Engineer: The target is the addiction module toxin RelE: MRIYSKSTLIEFWKKNPKSEKQLRAFYSIIKNTEFKNSNEVIALFNTADVVKDGKIIFNICRNDFRLIVKFNYQKHAAFIRFIGTHKEYDKLNIESL

The starting binder is a nanobody, numbered sequentially along its chain: EVQLVESGGGLVQPGGSLRLSCAASGFTISDYIVSWVRQAPGKGLEWIGRIYDDGTTKYNPSLKSLVTISRDNSKNTLYLQMNSLRAEDTATYYCARGDEDFPFILGIWGQGTTVTVSS

Predicted starting complex, target first:
């Protein structure tokens, strides 16, 4: 899958260094894998949750960070919609992302 | 050595029920989130559900009415109860746990147990 964008992840782990290893692992898996649907994605990730509009929520560094990615399986693309702390996540309206 | 071993697979008739087991060794099963995943012949992986360390469960919405995940901590074992089985439930069934270095990735897998639903 193409990821839009790696720079969003890099900017985040520069500010949150504990997240770097796990975000690099996430990026590598998504970049190197073609997924047909959400079931294939969540079958590889321990606590990933499917929500509306092709969005999947990932837990990074246990409960410290949330990553929300919108998948377009037809276009082979993954779009980073949100990455932040659990506290920042709790304030979101996920449907508007 | 950290290990997961599935058992209880086999041939069942349509409409039947089956309980699969996942025995954990080298770690305490109640300290981890553990998932059930299946793969039908020639198909991709399908997530079934997971049980959290606190005992709460979450299921694939398409399977929620057909399956139940439970855990027996005294036996260090996870279970998958399946009901009203159909031919489409023919698959290899795996339990999986988070990777030690990257816990958000399912990195510790059992060998799988095969369920065949056939009249």
């Amino acid at each position: 899958m193409r990821i839009y964008s790696k720079s969003t992840l890099i900017e985040f782990w520069k500010k949150n260094p504990k997240s770097e290893k796990q975000l690099r692992a996430f990026y590598s898996i998504i970049k190197n894998t073609e997924f047909k649907n959400s079931n294939e994605v969540i079958a590889l990730f321990n606590t990933a949750d499917v929500v509306k509009d092709g969005k999947i929520i990932f837990n990074i560094c246990r409960n410290d960070f949330r990553l929300i990615v919108k998948f377009n399986y037809q276009k082979h693309a993954a779009f980073i919609r949100f990455i932040g702390t659990h506290k920042e996540y709790d304030k979101l309206n996920i449907e508007s992302l | 050595e950290v290990q997961l071993v599935e058992s209880g697979g086999g041939l069942v008739q349509p409409g039947g029920s089956l309980r699969l087991s996942c025995a954990a060794s080298g770690f305490t099963i109640s300290d981890y989130i553990v998932s059930w995943v299946r793969q039908a012949p020639g198909k991709g992986l399908e997530w079934i559900g997971r049980i959290y360390d606190d005992g709460t469960t979450k299921y694939n919405p398409s399977l929620k009415s057909l399956v139940t995940i439970s855990r027996d901590n005294s036996k260090n074992t996870l279970y998958l109860q399946m009901n009203s089985l159909r031919a489409e439930d023919t698959a290899t069934y795996y339990c999986a746990r988070g990777d030690e270095d990257f816990p958000f990735i399912l990195g510790i897998w059992g060998q799988g147990t095969t369920v065949t639903v056939s009249s």

Analyst: All structures and binding effects here are computed predictions, not measurements.

Engineer: What does R50S do? In the binder's CDR2, R50 hydrogen-bonds to the backbone of target N46 and A48, rests against T47 and forms a salt bridge with D49.

Analyst: It is expected to hurt badly, so the start remains the working design. The mutant has no reliable placement on the target. Serine is probably too short to reach that backbone, and it has no charge to pair with target D49.

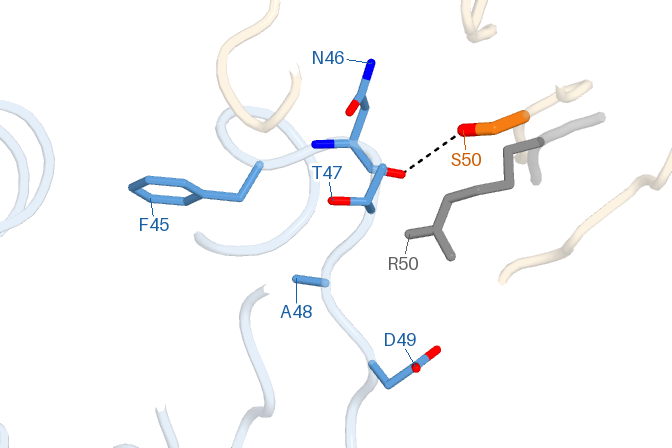
R50S is shown with the old side chain gray, the new one orange, and target F45, N46, T47, A48 and D49 blue. The close-ups each come from a single predicted structure, whose polar contacts are dashed; the description keeps to bonds found in a majority of the models.

Engineer: And I105L, in CDR3? The isoleucine lies against target I29, on a helix.

Analyst: That is expected to make little difference, and I105 stays. Leucine keeps target I29 and adds F45, while binder F104 picks up target A25. The extra contacts bring no clear predicted gain, suggesting that either of these equally sized hydrophobic residues covers the patch adequately.

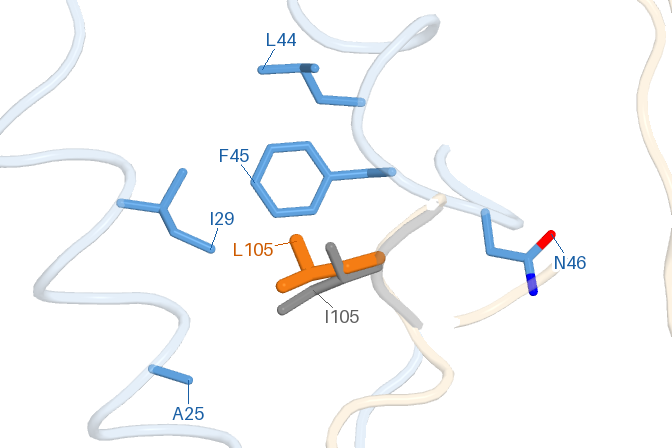
I105L appears with target A25, I29, L44 and F45.

Engineer: What about S35Y? This CDR1 serine only grazes target N46.

Analyst: It is expected to hurt severely and is dropped. No convincing complex emerges. The serine may occupy a tight space where a tyrosine ring cannot fit, so a light contact need not mean there is room to grow.

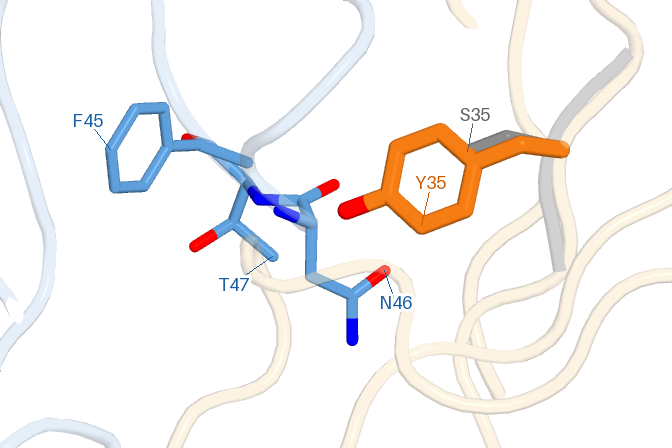
S35Y is overlaid on the earlier design's pose beside target F45, N46 and T47.

Engineer: How does R50A/F102I fare? Binder R50 holds the target's N46 to D49 stretch, and F102 in CDR3 leans on the target helix at K21, Q22 and A25.

Analyst: The pair is expected to hurt greatly, and neither replacement is kept. The binding orientation becomes uncertain. Losing the arginine could be enough, given R50S, so this says little about isoleucine at 102.

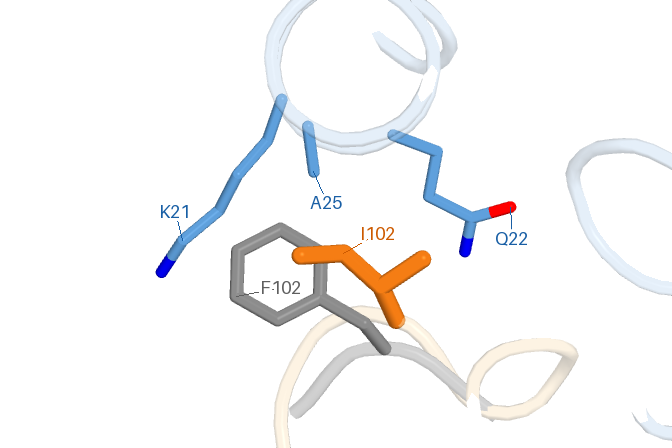
F102I is drawn with target K21, Q22 and A25.

Engineer: Take F102Y/I105A, where the old side chains meet target K21, Q22 and A25, and target I29, respectively.

Analyst: This mutant is set aside, as the changes are expected to hurt a great deal. Its contacts cannot be assigned with confidence. Alanine may leave target I29 uncovered, or the added hydroxyl may sit poorly against the helix, but the two effects cannot be separated.

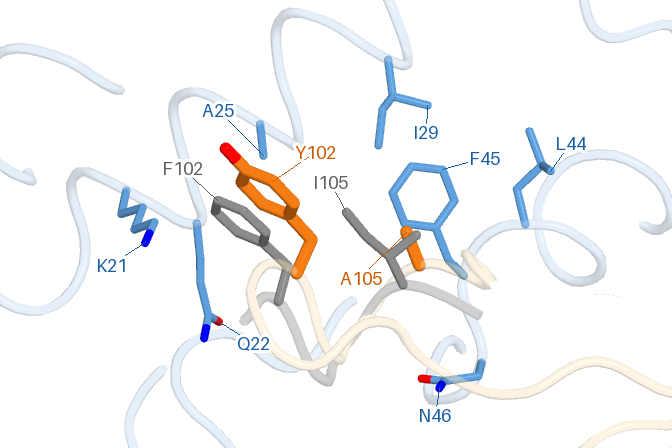
F102Y/I105A is shown near target K21, Q22, A25 and I29.

Engineer: What happens with F104I? This CDR3 ring nestles among target Q22, F26, F45 and I60, and its backbone hydrogen-bonds to that of target N46.

Analyst: It is expected to help, and the mutant becomes the working design. Isoleucine keeps the same partners and the backbone bond. Target Q22 now meets binder P103 in place of F102, and binder I33 eases away from target N46. The contacts alone do not explain the gain, though a smaller, branched side chain may settle more comfortably into this mostly hydrophobic pocket.

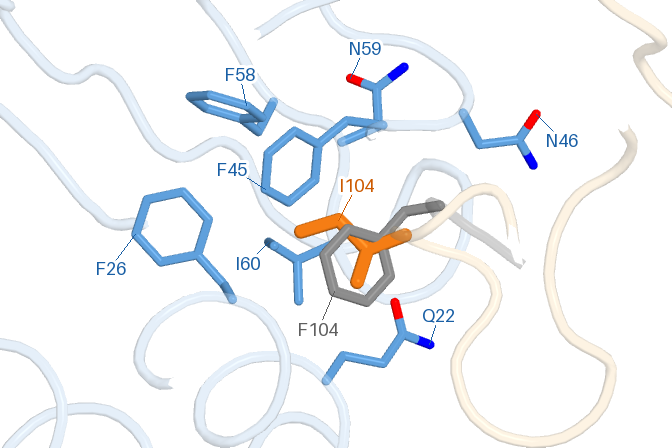
F104I appears among target Q22, F26, F45, N46 and I60.

Engineer: How about V34I, at a CDR1 position with no consistent contact with the target?

Analyst: It is expected to be about neutral, so the working design keeps V34. Isoleucine makes no lasting contact either. Presumably the nanobody accommodates the extra carbon without disturbing its binding face.

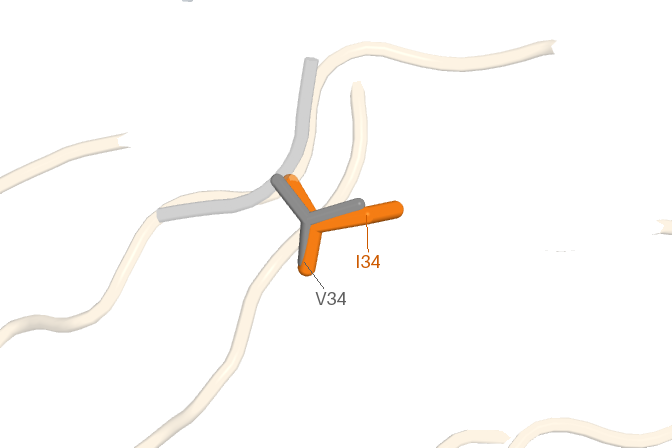
V34I is shown with no target residue near enough to draw.

Engineer: And P103H? The CDR3 proline touches target Q22, and its backbone hydrogen-bonds to target N46.

Analyst: Histidine there is expected to hurt sharply, and proline stays. No dependable bound arrangement is found. Proline restricts the backbone, so it may hold CDR3 in the shape that presents its neighbours to the target. Histidine would loosen that restraint while adding bulk.

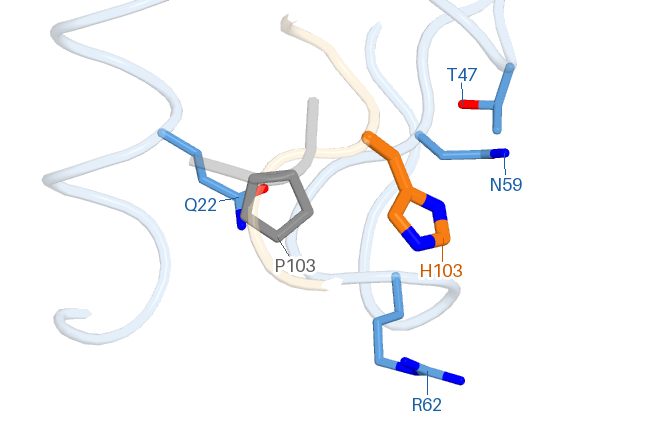
P103H is drawn beside target Q22, T47, N59 and R62.

Engineer: What of R50Y/P103M? It replaces the arginine spanning target N46 to D49 and the proline that meets target Q22 and N46.

Analyst: Together they are expected to hurt heavily, and both are discarded. Where this mutant would sit is unclear. Tyrosine cannot supply the salt bridge, and methionine lacks proline's rigidity. Either could be responsible, judging by the single replacements at these positions.

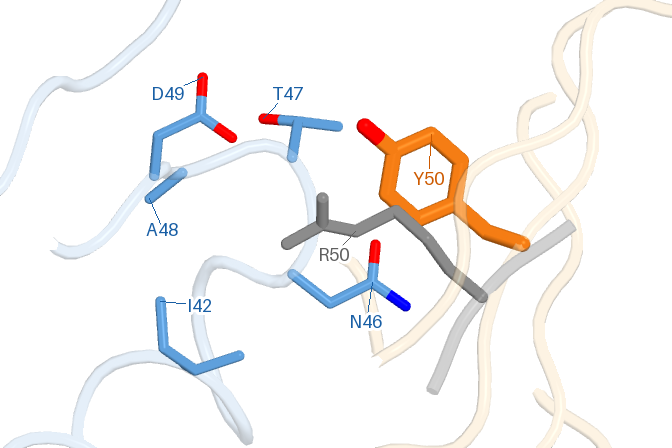
R50Y appears with target I42, N46, T47, A48 and D49.

Engineer: Consider I104Y/L106F in CDR3. Binder I104 fills the pocket of target Q22, F26, F45 and I60. Binder L106 lies against target L44, F45 and N46, with a backbone hydrogen bond to L44.

Analyst: That is expected to hurt substantially, so I104 and L106 remain. There is no trustworthy picture of the complex. The larger rings may crowd the surface and pull the CDR3 backbone from its hydrogen bonds, although neither can be blamed individually.

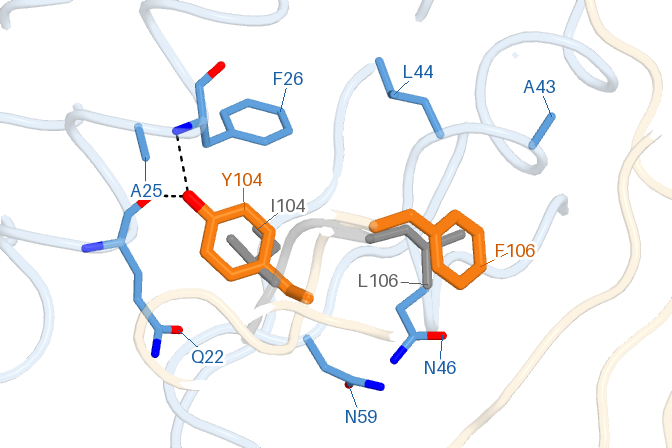
I104Y/L106F is shown with target Q22, F26, L44 and N46.

Engineer: What does S35E/K58H give? Binder S35 brushes target N46, while K58 in CDR2 lies against target D49 and forms a salt bridge with it.

Analyst: It is expected to hurt badly and is not carried forward. The mutant cannot be positioned reliably. Histidine is shorter than lysine and mostly neutral, so it would probably give up the salt bridge, while glutamate may bury a charge in cramped surroundings.

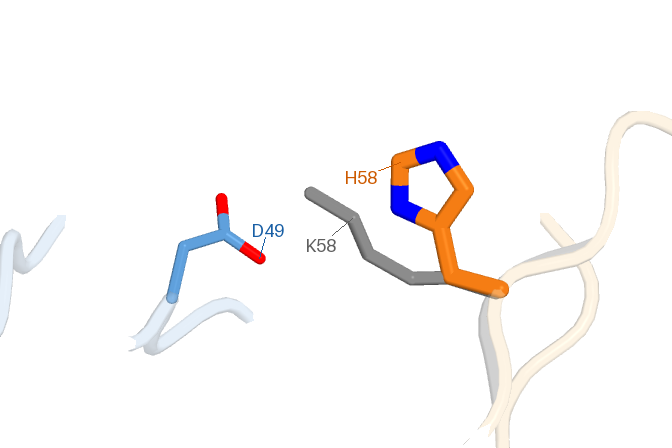
K58H is overlaid on the earlier design's pose next to target D49.

Engineer: And I33H/G98A? I33 in CDR1 now only skims target N46 and T47, and G98 in CDR3 hardly reaches target N46.

Analyst: This pair is expected to help, and both join F104I in the working design. Binder H33 rests against target T47, and A98 against target N46. Histidine may suit this polar loop, and alanine's methyl group may fill a small gap or steady CDR3. Since they arrive together, the credit cannot be divided.

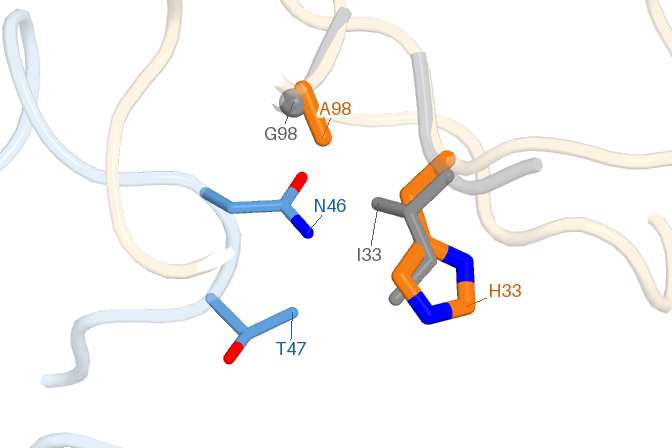
I33H/G98A is drawn with target N46 and T47.

Engineer: How does R50D/F102Y compare with that? Binder R50 still pairs with target D49 and bonds to the adjoining loop, and F102 touches target K21 and A25.

Analyst: It is expected to hurt severely, leaving the working design unchanged. No clear binding mode appears. Aspartate puts a negative charge near target D49, probably turning attraction into repulsion. The tyrosine's share is unknown, because it again comes with another replacement.

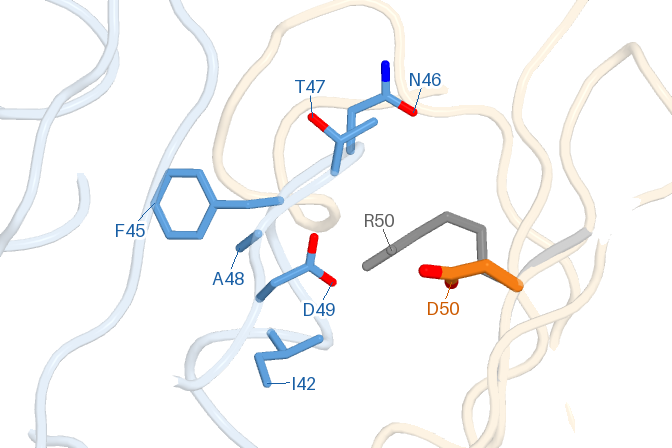
R50D is overlaid on the earlier design's pose near target N46, T47, A48 and D49.

Engineer: What about R50V/D101Y? Along with the arginine facing target N46 to D49, it changes a CDR3 aspartate in glancing contact with target K21.

Analyst: The combination is expected to hurt greatly and is left behind. Its placement is too uncertain to read contacts from. Valine's side chain offers neither hydrogen bonds nor charge, which could explain the loss whatever happens at 101.

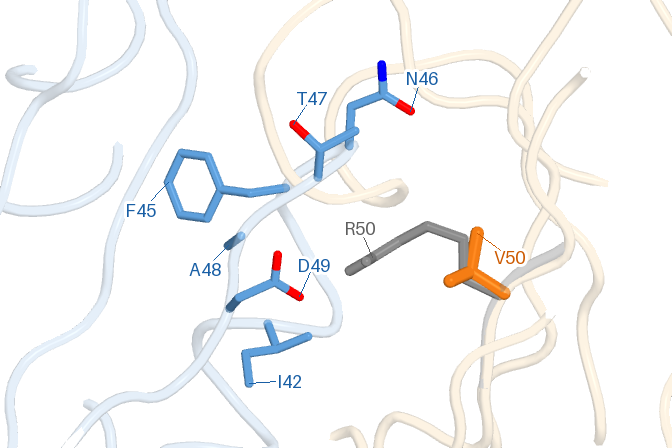
R50V is overlaid on the earlier design's pose beside target N46, T47, A48 and D49.

Engineer: And A98Q/I104W? Binder A98 sits against target N46, and I104 among target Q22, F26, F45 and I60.

Analyst: These are expected to hurt a great deal, so A98 and I104 stay. The prediction settles on no credible complex. Both replacements add bulk where smaller residues already reach the target, so overfilling one or both sites is a plausible cause.

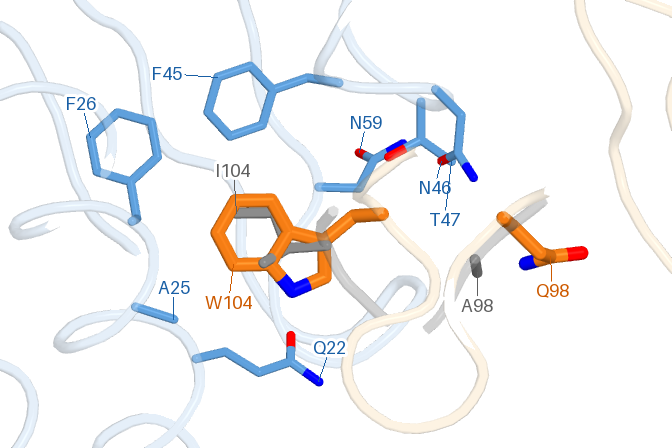
A98Q/I104W appears with target Q22, F26, F45, N46 and T47.

Engineer: What comes of R50H/K58R? Both old residues form salt bridges with target D49, and R50 also bonds to the backbone of target N46 and A48.

Analyst: It is expected to hurt sharply, and neither change is adopted. The bound geometry is unresolved. Arginine preserves the charge at 58, but that apparently cannot make up for a shorter, mostly neutral residue at 50. K58R alone remains an open question.

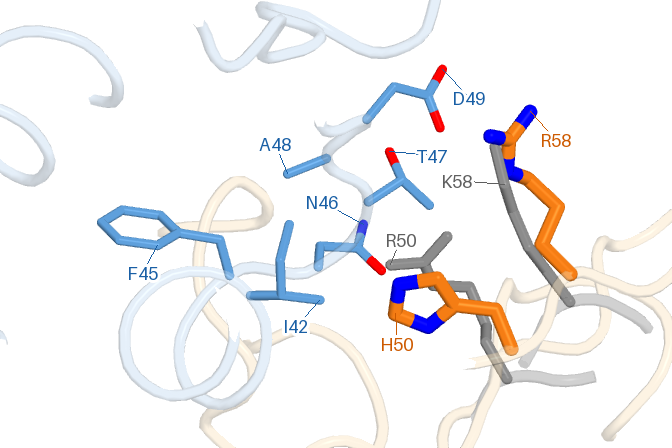
R50H/K58R is shown with target N46, T47, A48 and D49.

Engineer: How about R50F/I104H? The arginine engages target N46 to D49, and the isoleucine contacts target Q22, F26, F45 and I60.

Analyst: That pairing is expected to hurt heavily, and the working design stands. No firm set of contacts is available. Phenylalanine lacks the arginine's polar groups, while histidine brings polar atoms into a largely hydrophobic pocket, so both may be mismatched.

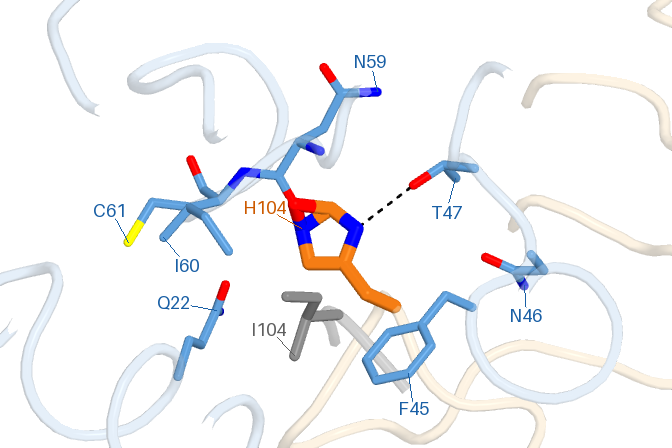
I104H is drawn among target Q22, F45, N46 and I60.

Engineer: And R50Y/F102E? It changes the arginine on target N46 to D49 and the ring against target K21 and A25.

Analyst: It is expected to hurt badly and is not kept. The mutant has no well-defined position on the target. Glutamate might in principle pair with target K21, but it gives up the ring's hydrophobic surface, and the missing arginine may account for the result by itself.

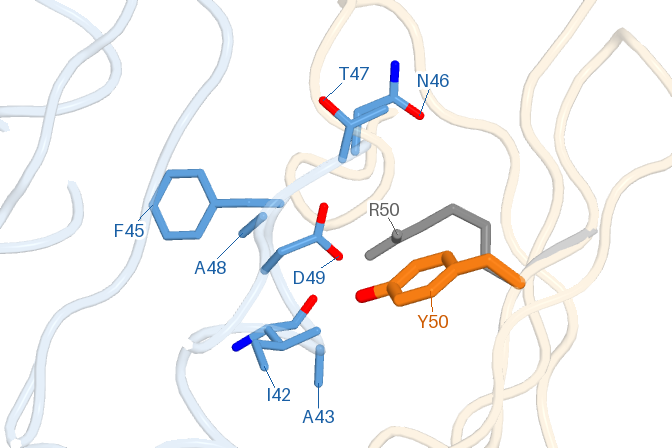
R50Y is overlaid on the earlier design's pose with target I42, N46, T47, A48 and D49.

Engineer: Which design comes out best overall?

Analyst: The one carrying I33H/G98A/F104I. Together these replacements are expected to help greatly relative to the start, though confidence in the modelled interface is moderate.

Its sequence is: EVQLVESGGGLVQPGGSLRLSCAASGFTISDYHVSWVRQAPGKGLEWIGRIYDDGTTKYNPSLKSLVTISRDNSKNTLYLQMNSLRAEDTATYYCARADEDFPIILGIWGQGTTVTVSS

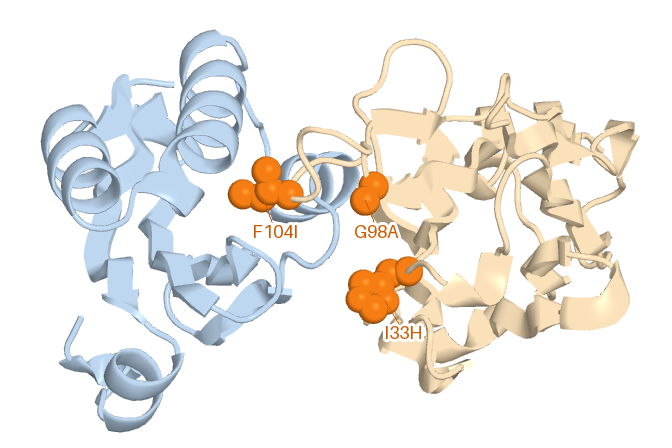
The whole final complex is shown with the target pale blue, the binder pale orange and the I33H/G98A/F104I side chains as orange spheres.

Engineer: So what does this target want from a binder?

Analyst: The predictions favor a polar grip on the target's N46 to D49 stretch, next to hydrophobic packing by CDR3. For the grip, they favor arginine at binder position 50, which combines reach, hydrogen bonding and positive charge. Every mutant lacking it is expected to bind far worse, although only R50S isolates the position. Binder K58 also pairs with target D49, and H33 and A98 are favored as a pair against target T47 and N46.

In CDR3, the preference is for proline at 103 and for isoleucine over phenylalanine at 104, facing target F26, F45 and I60. Isoleucine and leucine serve about equally at 105. Binder F102 covers target K21 and A25, and L106 lies along target L44 to N46, but neither is changed alone. Backbone hydrogen bonds tie this loop to target L44 and N46. In the binder's framework, V37, L45 and W47 cover the target helix around A43, and N60 hydrogen-bonds to target N39, with no alternatives compared.

The predictions argue against giving up binder R50 or P103, or putting a bulky residue at 35. Less directly, since the evidence comes from paired replacements, they also discourage large or polar rings at 104, added bulk at 98 or 106, trimming 105 to alanine and removing the positive charge at 58.